# A minibinder for a helix and strand edge on a putative pterin-4-alpha-carbinolamine dehydratase

The site on this putative bacterial pterin-4-alpha-carbinolamine dehydratase poses a mixed chemical problem. A strand edge offers backbone hydrogen bonds, while the neighbouring helix presents nonpolar side chains among polar and charged ones. A binder has to cover the former without leaving the latter short of partners or water.

Target sequence: METKLDRQQVTEGMQKLNKWSLQNDQIERLLTFNNFTDAMKFVNKVAEIAEQEAHHPDIRIVYNRVTLGLSTHDAGGITQKDLQMARRIDSLAA

Starting 70-residue minibinder: MEKRELTVYFEGKKYTLEYDASEFPFNPPDTLVLKGDDGTIKVIDAKEEKNLELRLRWDGDKPYLAIRKL

Computed backbone of the complex, before any changes:
């Protein structure tokens, strides 16, 4: 059971993340690739993590740009599960 | 070659997209051939179409793609 984090907890958790921003009760990251094919290869890897954790980001693709959004709908906001997945995604993108 | 199907919504209509899942469970091609239930075929060249937003969503464990024109 995931518990909604308060604003201070989210802000502190985000200090360990890179290139994520807080937007409308989601944390978001924009990634830019050389082309559509590379963007979709990355999306596929994120989808594998999402299925492993049973936690699915909002994934939007405009050609070579991928925007990821993380929140926990059932908790009504951002949880430790979102922060953990963001860290896995940062490692994937490194 | 392992073919899989992905449901795609585009301009308010439901299509099926077939793709090769041999190496990855979600691996849509650069050219999207969307087949509607009515026999309609829509071809989107994703390498050239820079004004489309593709949104990958899940209905339970089943992924689907929503495409809209920007």
């Amino acid at each position: 059971m995931e518990t909604k984090l308060d604003r201070q907890q989210v802000t502190e958790g985000m200090q360990k993340l890179n290139k994520w921003s807080l937007q409308n009760d989601q944390i978001e990251r924009l990634l830019t690739f050389n082309n559509f094919t590379d963007a979709m290869k990355f999306v596929n890897k994120v989808a594998e993590i999402a299925e492993q954790e049973a936690h699915h980001p909002d994934i939007r693709i405009v050609y070579n740009r991928v925007t990821l959004g993380l929140s926990t709908h059932d908790a009504g906001g951002i949880t430790q599960k979102d922060l953990q997945m963001a860290r896995r995604i940062d490692s994937l993108a490194a | 070659m392992e073919k899989r199907e992905l449901t795609v919504y585009f301009e308010g209509k439901k299509y099926t997209l077939e793709y090769d899942a041999s190496e990855f469970p979600f691996n849509p091609p650069d050219t999207l051939v969307l087949k509607g239930d009515d026999g309609t075929i829509k071809v989107i060249d994703a390498k050239e179409e820079k004004n489309l937003e593709l949104r990958l969503r899940w209905d339970g464990d089943k992924p689907y793609l929503a495409i809209r024109k920007l």

All structures and outcomes here come from computational prediction, and real binding may differ. Each mutant is compared with the incumbent, the best design up to that point. Residues belong to the binder unless marked as the target's.

Initially, the binder's fifth strand pairs with target Ile59 and Ile61, and its Trp58 rests against target Ala47, His56 and Ile59. A loop bearing Phe26, Pro28 and Asp30 lies along the target helix.

## The helix-facing loop and the paired strand

What phenylalanine 26 to valine produces is essentially unaltered predicted binding. The smaller side chain stops packing against target Asn44 but still meets target Met40, and the backbone hydrogen bond to Asn44 survives. The ring appears dispensable in the starting design, which remains the incumbent.

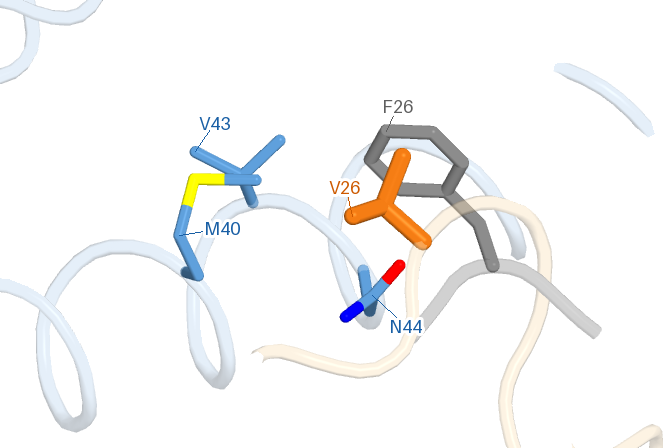
Phenylalanine 26 to valine beside target Met40, Val43 and Asn44, with the old side chain gray, the new one orange and target residues blue. Only one of the repeated predictions is pictured each time, with dashes for its possible hydrogen bonds; only those that persist from model to model count as bonds in the text.

For binding to the target, arginine 55 to lysine is predicted to be about neutral. Both residues pack against target Arg60 from the fifth strand, but only arginine forms a salt bridge with target Asp58. That ion pair evidently adds little, and the incumbent stays.

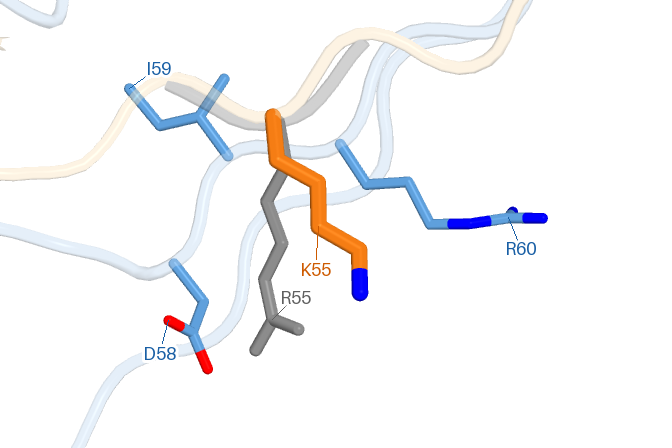
Arginine 55 to lysine with target Asp58, Ile59 and Arg60.

For the leucine 56 to glycine mutant, the computed strength of binding shrinks sharply. The backbone still hydrogen-bonds to target Ile59, but side-chain packing on that residue is lost, both here and from Trp58. Strand pairing seems to need nonpolar support, and glycine's flexibility may also loosen the strand.

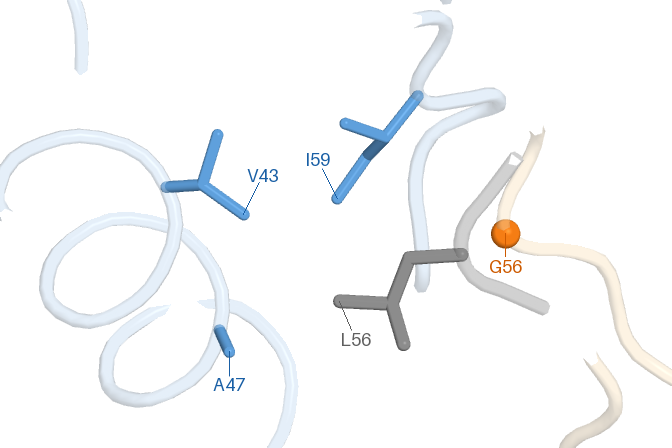
Leucine 56 to glycine with target Val43, Ala47 and Ile59.

## Loops around the target helix

Modelling proline 25 to glutamate suggests poorer binding. Proline grazes target Asn44, whereas glutamate grazes target Lys41. Such marginal contacts do not explain the decline, although the loop may be sensitive to the added negative charge.

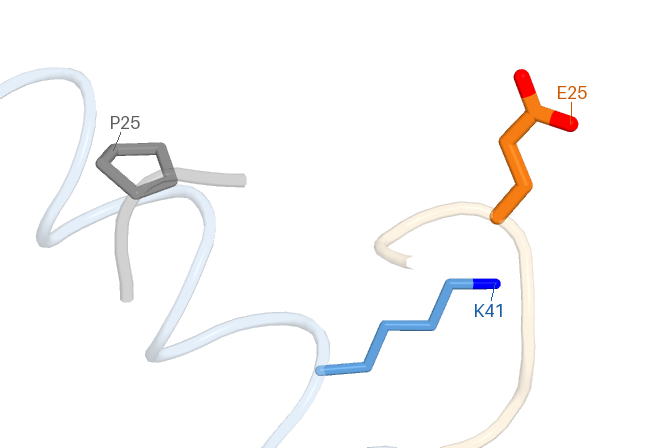
Proline 25 to glutamate near target Lys41, with the old binder superposed on the new pose.

Alanine 46 to tryptophan produces weaker predicted binding. Either loop residue packs against target Phe36, so the much larger side chain finds no new partner. The indole may be too bulky for this position.

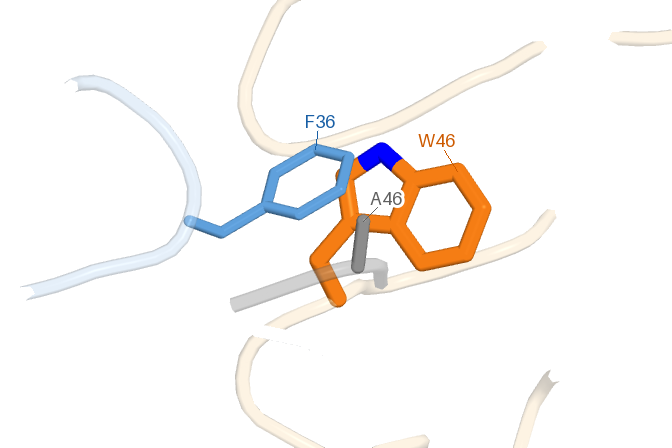
Alanine 46 to tryptophan beside target Phe36.

Together, phenylalanine 26 to histidine and asparagine 27 to aspartate are predicted to be detrimental. Position 26 gives up its packing on target Met40 and Asn44 and its backbone hydrogen bond, and only brushes target Lys41. Position 27 loses its light touch on target Asn44, while Pro28 gains target Thr37. The more polar loop appears to slip along the helix, though neither mutation can be singled out.

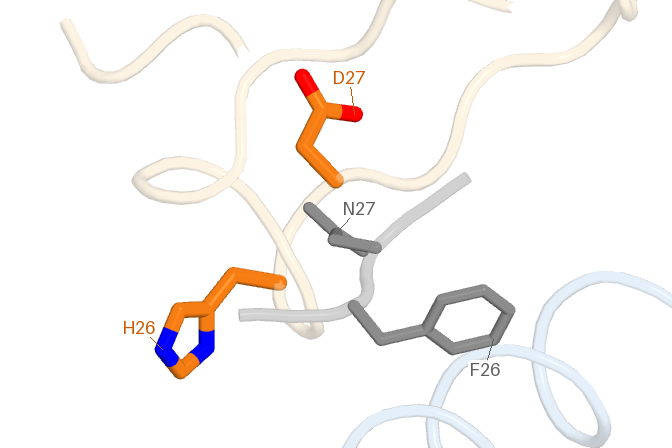
Phenylalanine 26 to histidine and asparagine 27 to aspartate, with the old binder superposed on the new pose and no target residue near enough to draw.

With phenylalanine 26 to methionine, lysine 50 to arginine and leucine 52 to phenylalanine, expected binding strength falls. Met26 packs on target Lys41 instead of Met40 and Asn44, and Pro25 takes up the Met40 contact. Arg50 keeps target Tyr63, and position 52 remains peripheral. As in the previous mutant, the backbone hydrogen bond to target Asn44 disappears, a plausible shared cause.

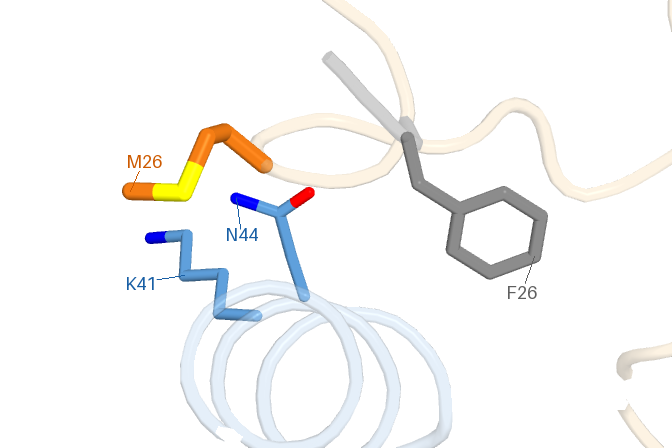
Phenylalanine 26 to methionine near target Lys41 and Asn44, with the old binder superposed on the new pose.

Modelling lysine 3 to leucine, asparagine 27 to glycine and alanine 46 to histidine suggests better binding, and this mutant becomes the incumbent. Gly27 adds a backbone hydrogen bond to target Asn44, which asparagine only grazed. Phe24 gains packing on target Met40 and Lys41, and Phe26 reaches target Glu48. Glycine may let the loop settle closer to the helix, but its contribution is not isolated. His46 keeps the contact with target Phe36, and position 3, in the first strand, has no steady target contact before or after.

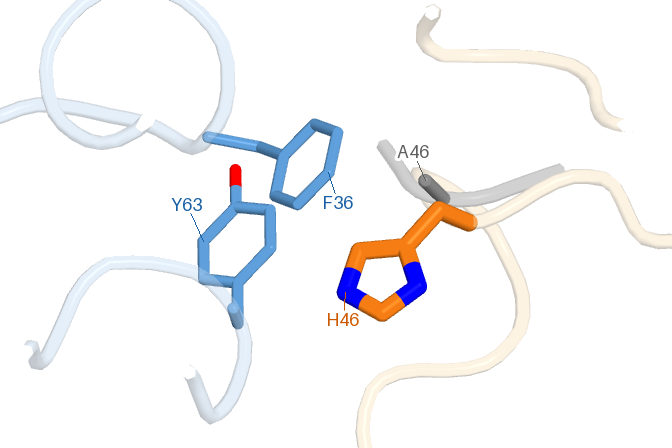
Alanine 46 to histidine with target Phe36 and Tyr63.

## Side chains along the strand pairing

Leucine 52 to alanine, leucine 56 to isoleucine and leucine 70 to alanine together produce far weaker predicted binding. The model no longer places the binder reliably, so new contacts cannot be read. In the incumbent, Leu56 packs on target Ile59, Leu70 covers target Val62, and Leu52 skims target Ile61, Val62 and Tyr63. Trimming or reshaping all three may remove too much nonpolar support.

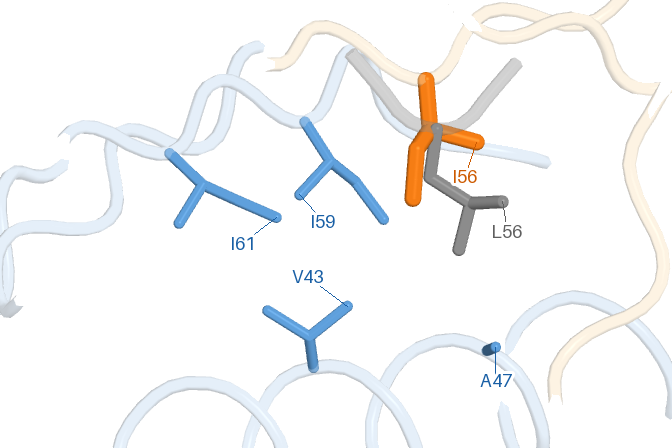
Leucine 56 to isoleucine with target Val43, Ala47, Ile59 and Ile61.

For predicted binding, glutamate 23 to methionine with leucine 54 to glutamate is severely detrimental, and the pose is again uncertain. Glu23 has no lasting target contact, whereas Leu54 packs against target Phe36 and Ile61 and pairs with the Ile61 backbone. Burying a carboxylate among these nonpolar groups is the likelier problem.

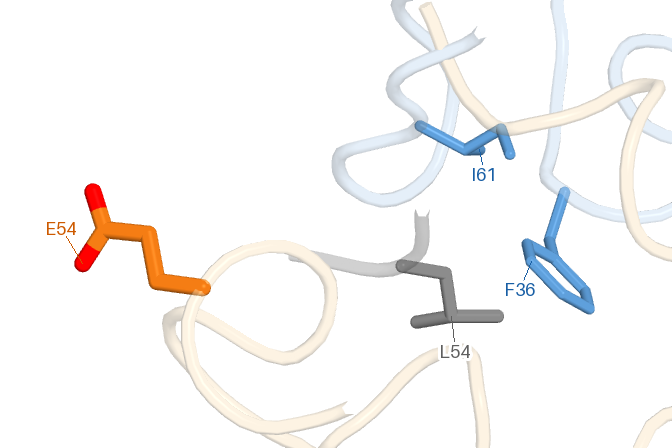
Leucine 54 to glutamate beside target Phe36 and Ile61, with the mutant superposed on the earlier design's pose.

For the mutant combining proline 25 to lysine and leucine 54 to methionine, computed binding strength persists at about the same level. Methionine, flexible and nonpolar, reproduces leucine's contacts. Lys25 trades packing on target Asn44 for a backbone hydrogen bond to it and forms a salt bridge with target Glu51, while Trp58 gains target Ala50. These additions bring no clear net advantage, and the incumbent stands.

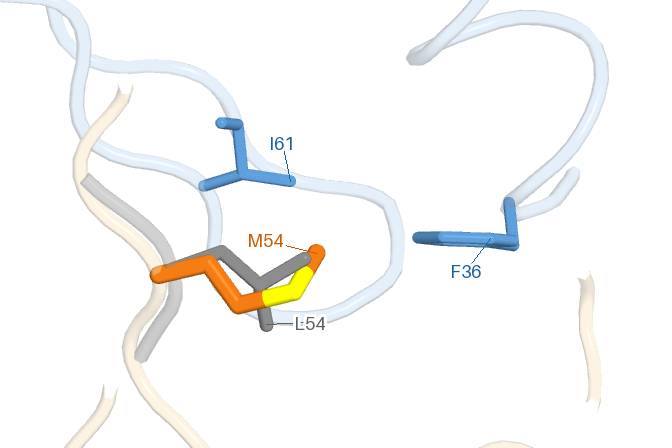
Leucine 54 to methionine beside target Phe36 and Ile61.

Modelling glutamate 53 to glycine with leucine 70 to valine suggests largely unchanged binding, so neither is kept. Glu53 packs on target Arg60 and Val62, and Leu70 on Val62, but their replacements only skim the target strand. Pro28 meanwhile gains target Phe36. Close cover of target Val62 appears less important than packing on Ile59.

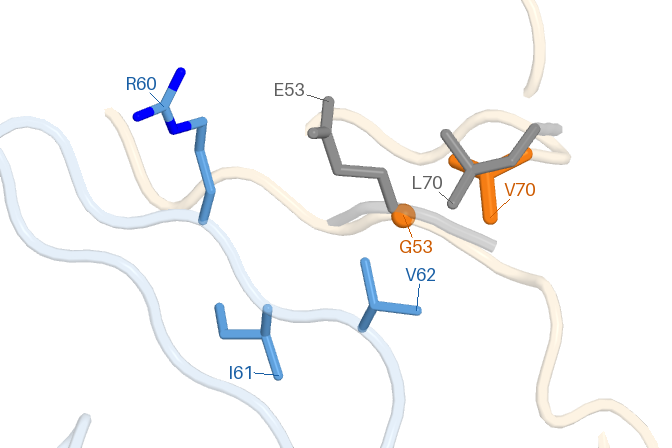
Glutamate 53 to glycine and leucine 70 to valine with target Arg60, Ile61 and Val62.

## Around target Phe36 and Ile59

What leucine 32 to methionine with histidine 46 to phenylalanine produces is tighter predicted binding, and the pair is carried forward. Phe46 packs on target Phe36 as histidine does, and position 32, in the third strand, stays out of steady contact. Pro29 gains target Thr37 and Trp58 gains target Ala50, while Phe24 and Pro28 leave target Met40. This exchange does not show which mutation helps.

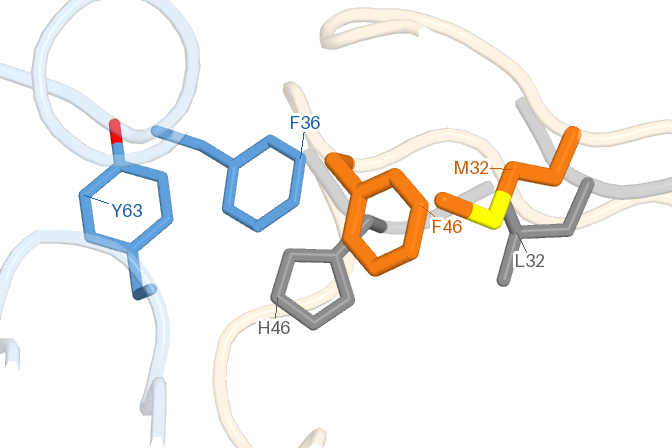
Histidine 46 to phenylalanine and leucine 32 to methionine, with target Phe36 and Tyr63.

Proline 25 to alanine with leucine 56 to isoleucine is predicted to be strongly detrimental. Locally, little looks amiss: Ala25 replaces packing on target Asn44 with a backbone hydrogen bond, and Ile56 keeps its contacts with target Ile59 and adds Ile61. However, Phe24 loses target Asn44, and Phe26 loses target Glu48 and Glu51. Both Ile56 mutants fare very poorly, hinting that branching next to the backbone fits badly here, but neither tests it alone.

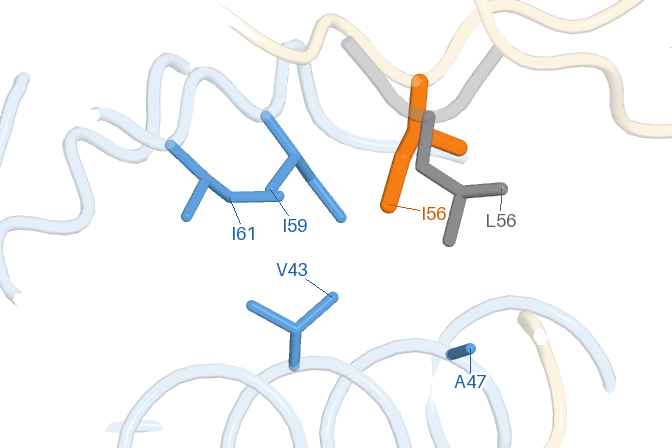
Leucine 56 to isoleucine with target Val43, Ala47, Ile59 and Ile61.

For the phenylalanine 46 to histidine mutant, predicted binding strength grows, making it the incumbent. Position 46 still packs on target Phe36. Phe24 and Pro28 regain target Met40, and Pro28 also meets target Phe36, while Pro29 leaves target Thr37. The smaller, more polar ring may allow the loop a better seat. Because this reversal improves the prediction, the preceding gain is attributable to Met32, presumably acting indirectly through the binder's own packing.

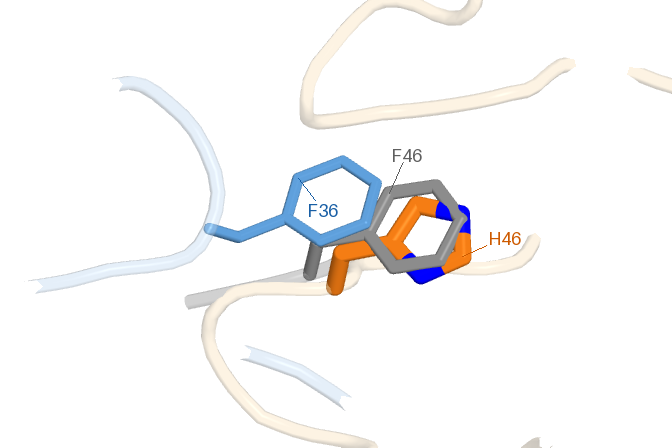
Phenylalanine 46 to histidine beside target Phe36.

## Across the strand and helix contacts

Modelling glutamate 53 to leucine, leucine 54 to phenylalanine and leucine 70 to proline suggests poorer binding. Leu53 maintains packing on target Val62, but Pro70 loses it. Phe54 keeps its hydrogen bonding and packing with target Ile61 yet no longer meets target Phe36. The rigid ring may fit less well than leucine or methionine, although the other mutations could contribute.

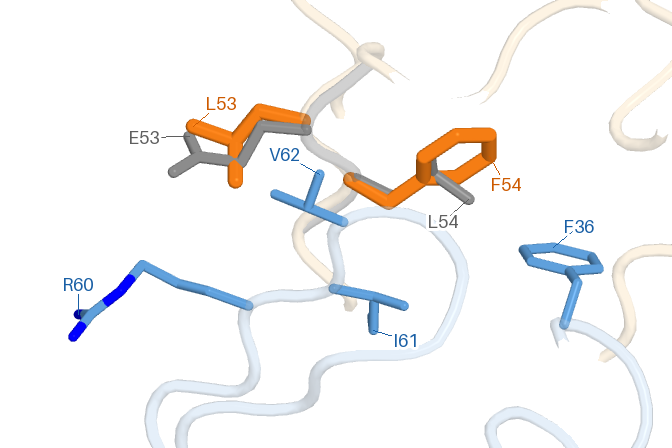
Leucine 54 to phenylalanine and glutamate 53 to leucine with target Phe36, Arg60, Ile61 and Val62.

Phenylalanine 26 to tryptophan with leucine 54 to glutamate produces much weaker predicted binding, with no dependable pose. In the incumbent, Phe26 lies against target Asn44, Ala47, Glu48 and Glu51, where a larger ring might not fit. The recurrence of this failure with Glu54, however, points toward the charge beside target Phe36 and Ile61, leaving the effect of tryptophan unresolved.

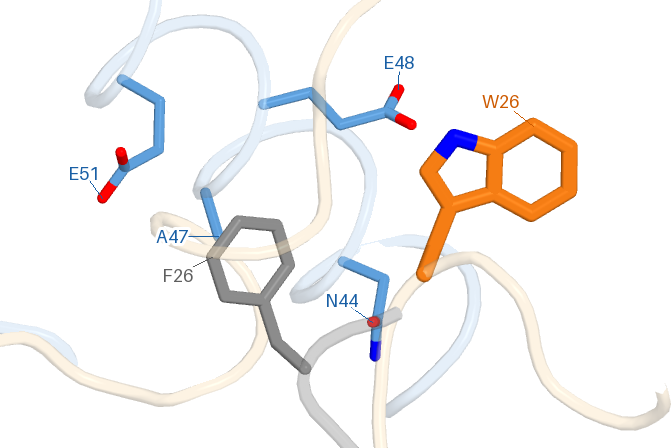
Phenylalanine 26 to tryptophan near target Asn44, Ala47, Glu48 and Glu51, with the mutant superposed on the earlier design's pose.

For binding to the target, proline 25 to serine, histidine 46 to phenylalanine and aspartate 61 to lysine are together predicted to be highly detrimental. Ser25 replaces proline's packing with hydrogen bonds to target Asn44 and Glu48, but Gly27 loses its bond to Asn44 and Pro28 leaves target Phe36. Phe46, already seen to be less favorable than histidine, still meets that ring. Position 61 only grazes target Glu51 with either charge. The new hydrogen bonds apparently fail to compensate for a disturbed loop.

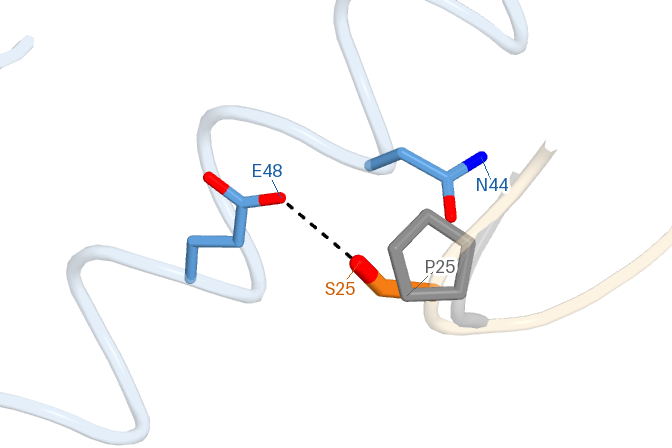
Proline 25 to serine with target Asn44 and Glu48.

## The interface as a whole

The best design is the mutant that restores His46. It differs from the start by lysine 3 to leucine, asparagine 27 to glycine, leucine 32 to methionine and alanine 46 to histidine. Its predicted binding is far better than that of the start, and its interface is modelled with confidence.

Final sequence: MELRELTVYFEGKKYTLEYDASEFPFGPPDTMVLKGDDGTIKVIDHKEEKNLELRLRWDGDKPYLAIRKL

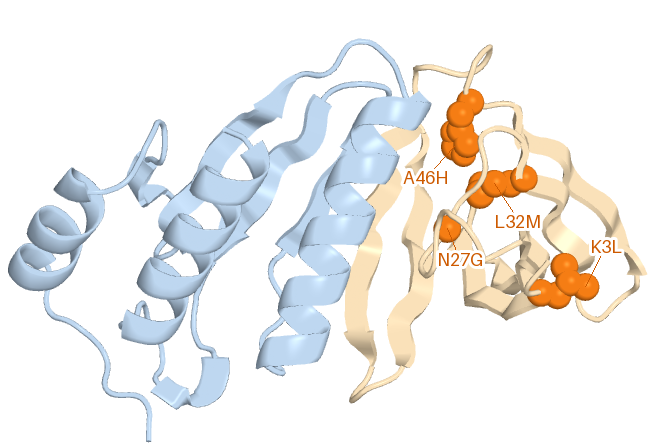
The final complex, with the target pale blue, the binder pale orange and side chains that differ from the start as orange spheres.

The predictions favor a strand paired with target Ile59 and Ile61 and backed by nonpolar side chains: leucine at 56, and leucine or methionine at 54, which also reaches target Phe36. Trp58 packs alongside, though it is never varied. The salt bridge from Arg55 and close packing on target Val62 appear less important.

Along the helix, the favored loop offers backbone hydrogen bonds from Phe26 and Gly27 to target Asn44, with Phe24 and Pro28 covering target Met40. No replacement for Pro25 yields a predicted improvement. Histidine is preferred to phenylalanine at 46, and methionine to leucine at 32.

The predictions argue against glycine at 56, glutamate at 25 and tryptophan at 46. On evidence from combined mutations only, they also disfavor glutamate or phenylalanine at 54, isoleucine at 56, and loop changes that sacrifice backbone hydrogen bonds to target Asn44.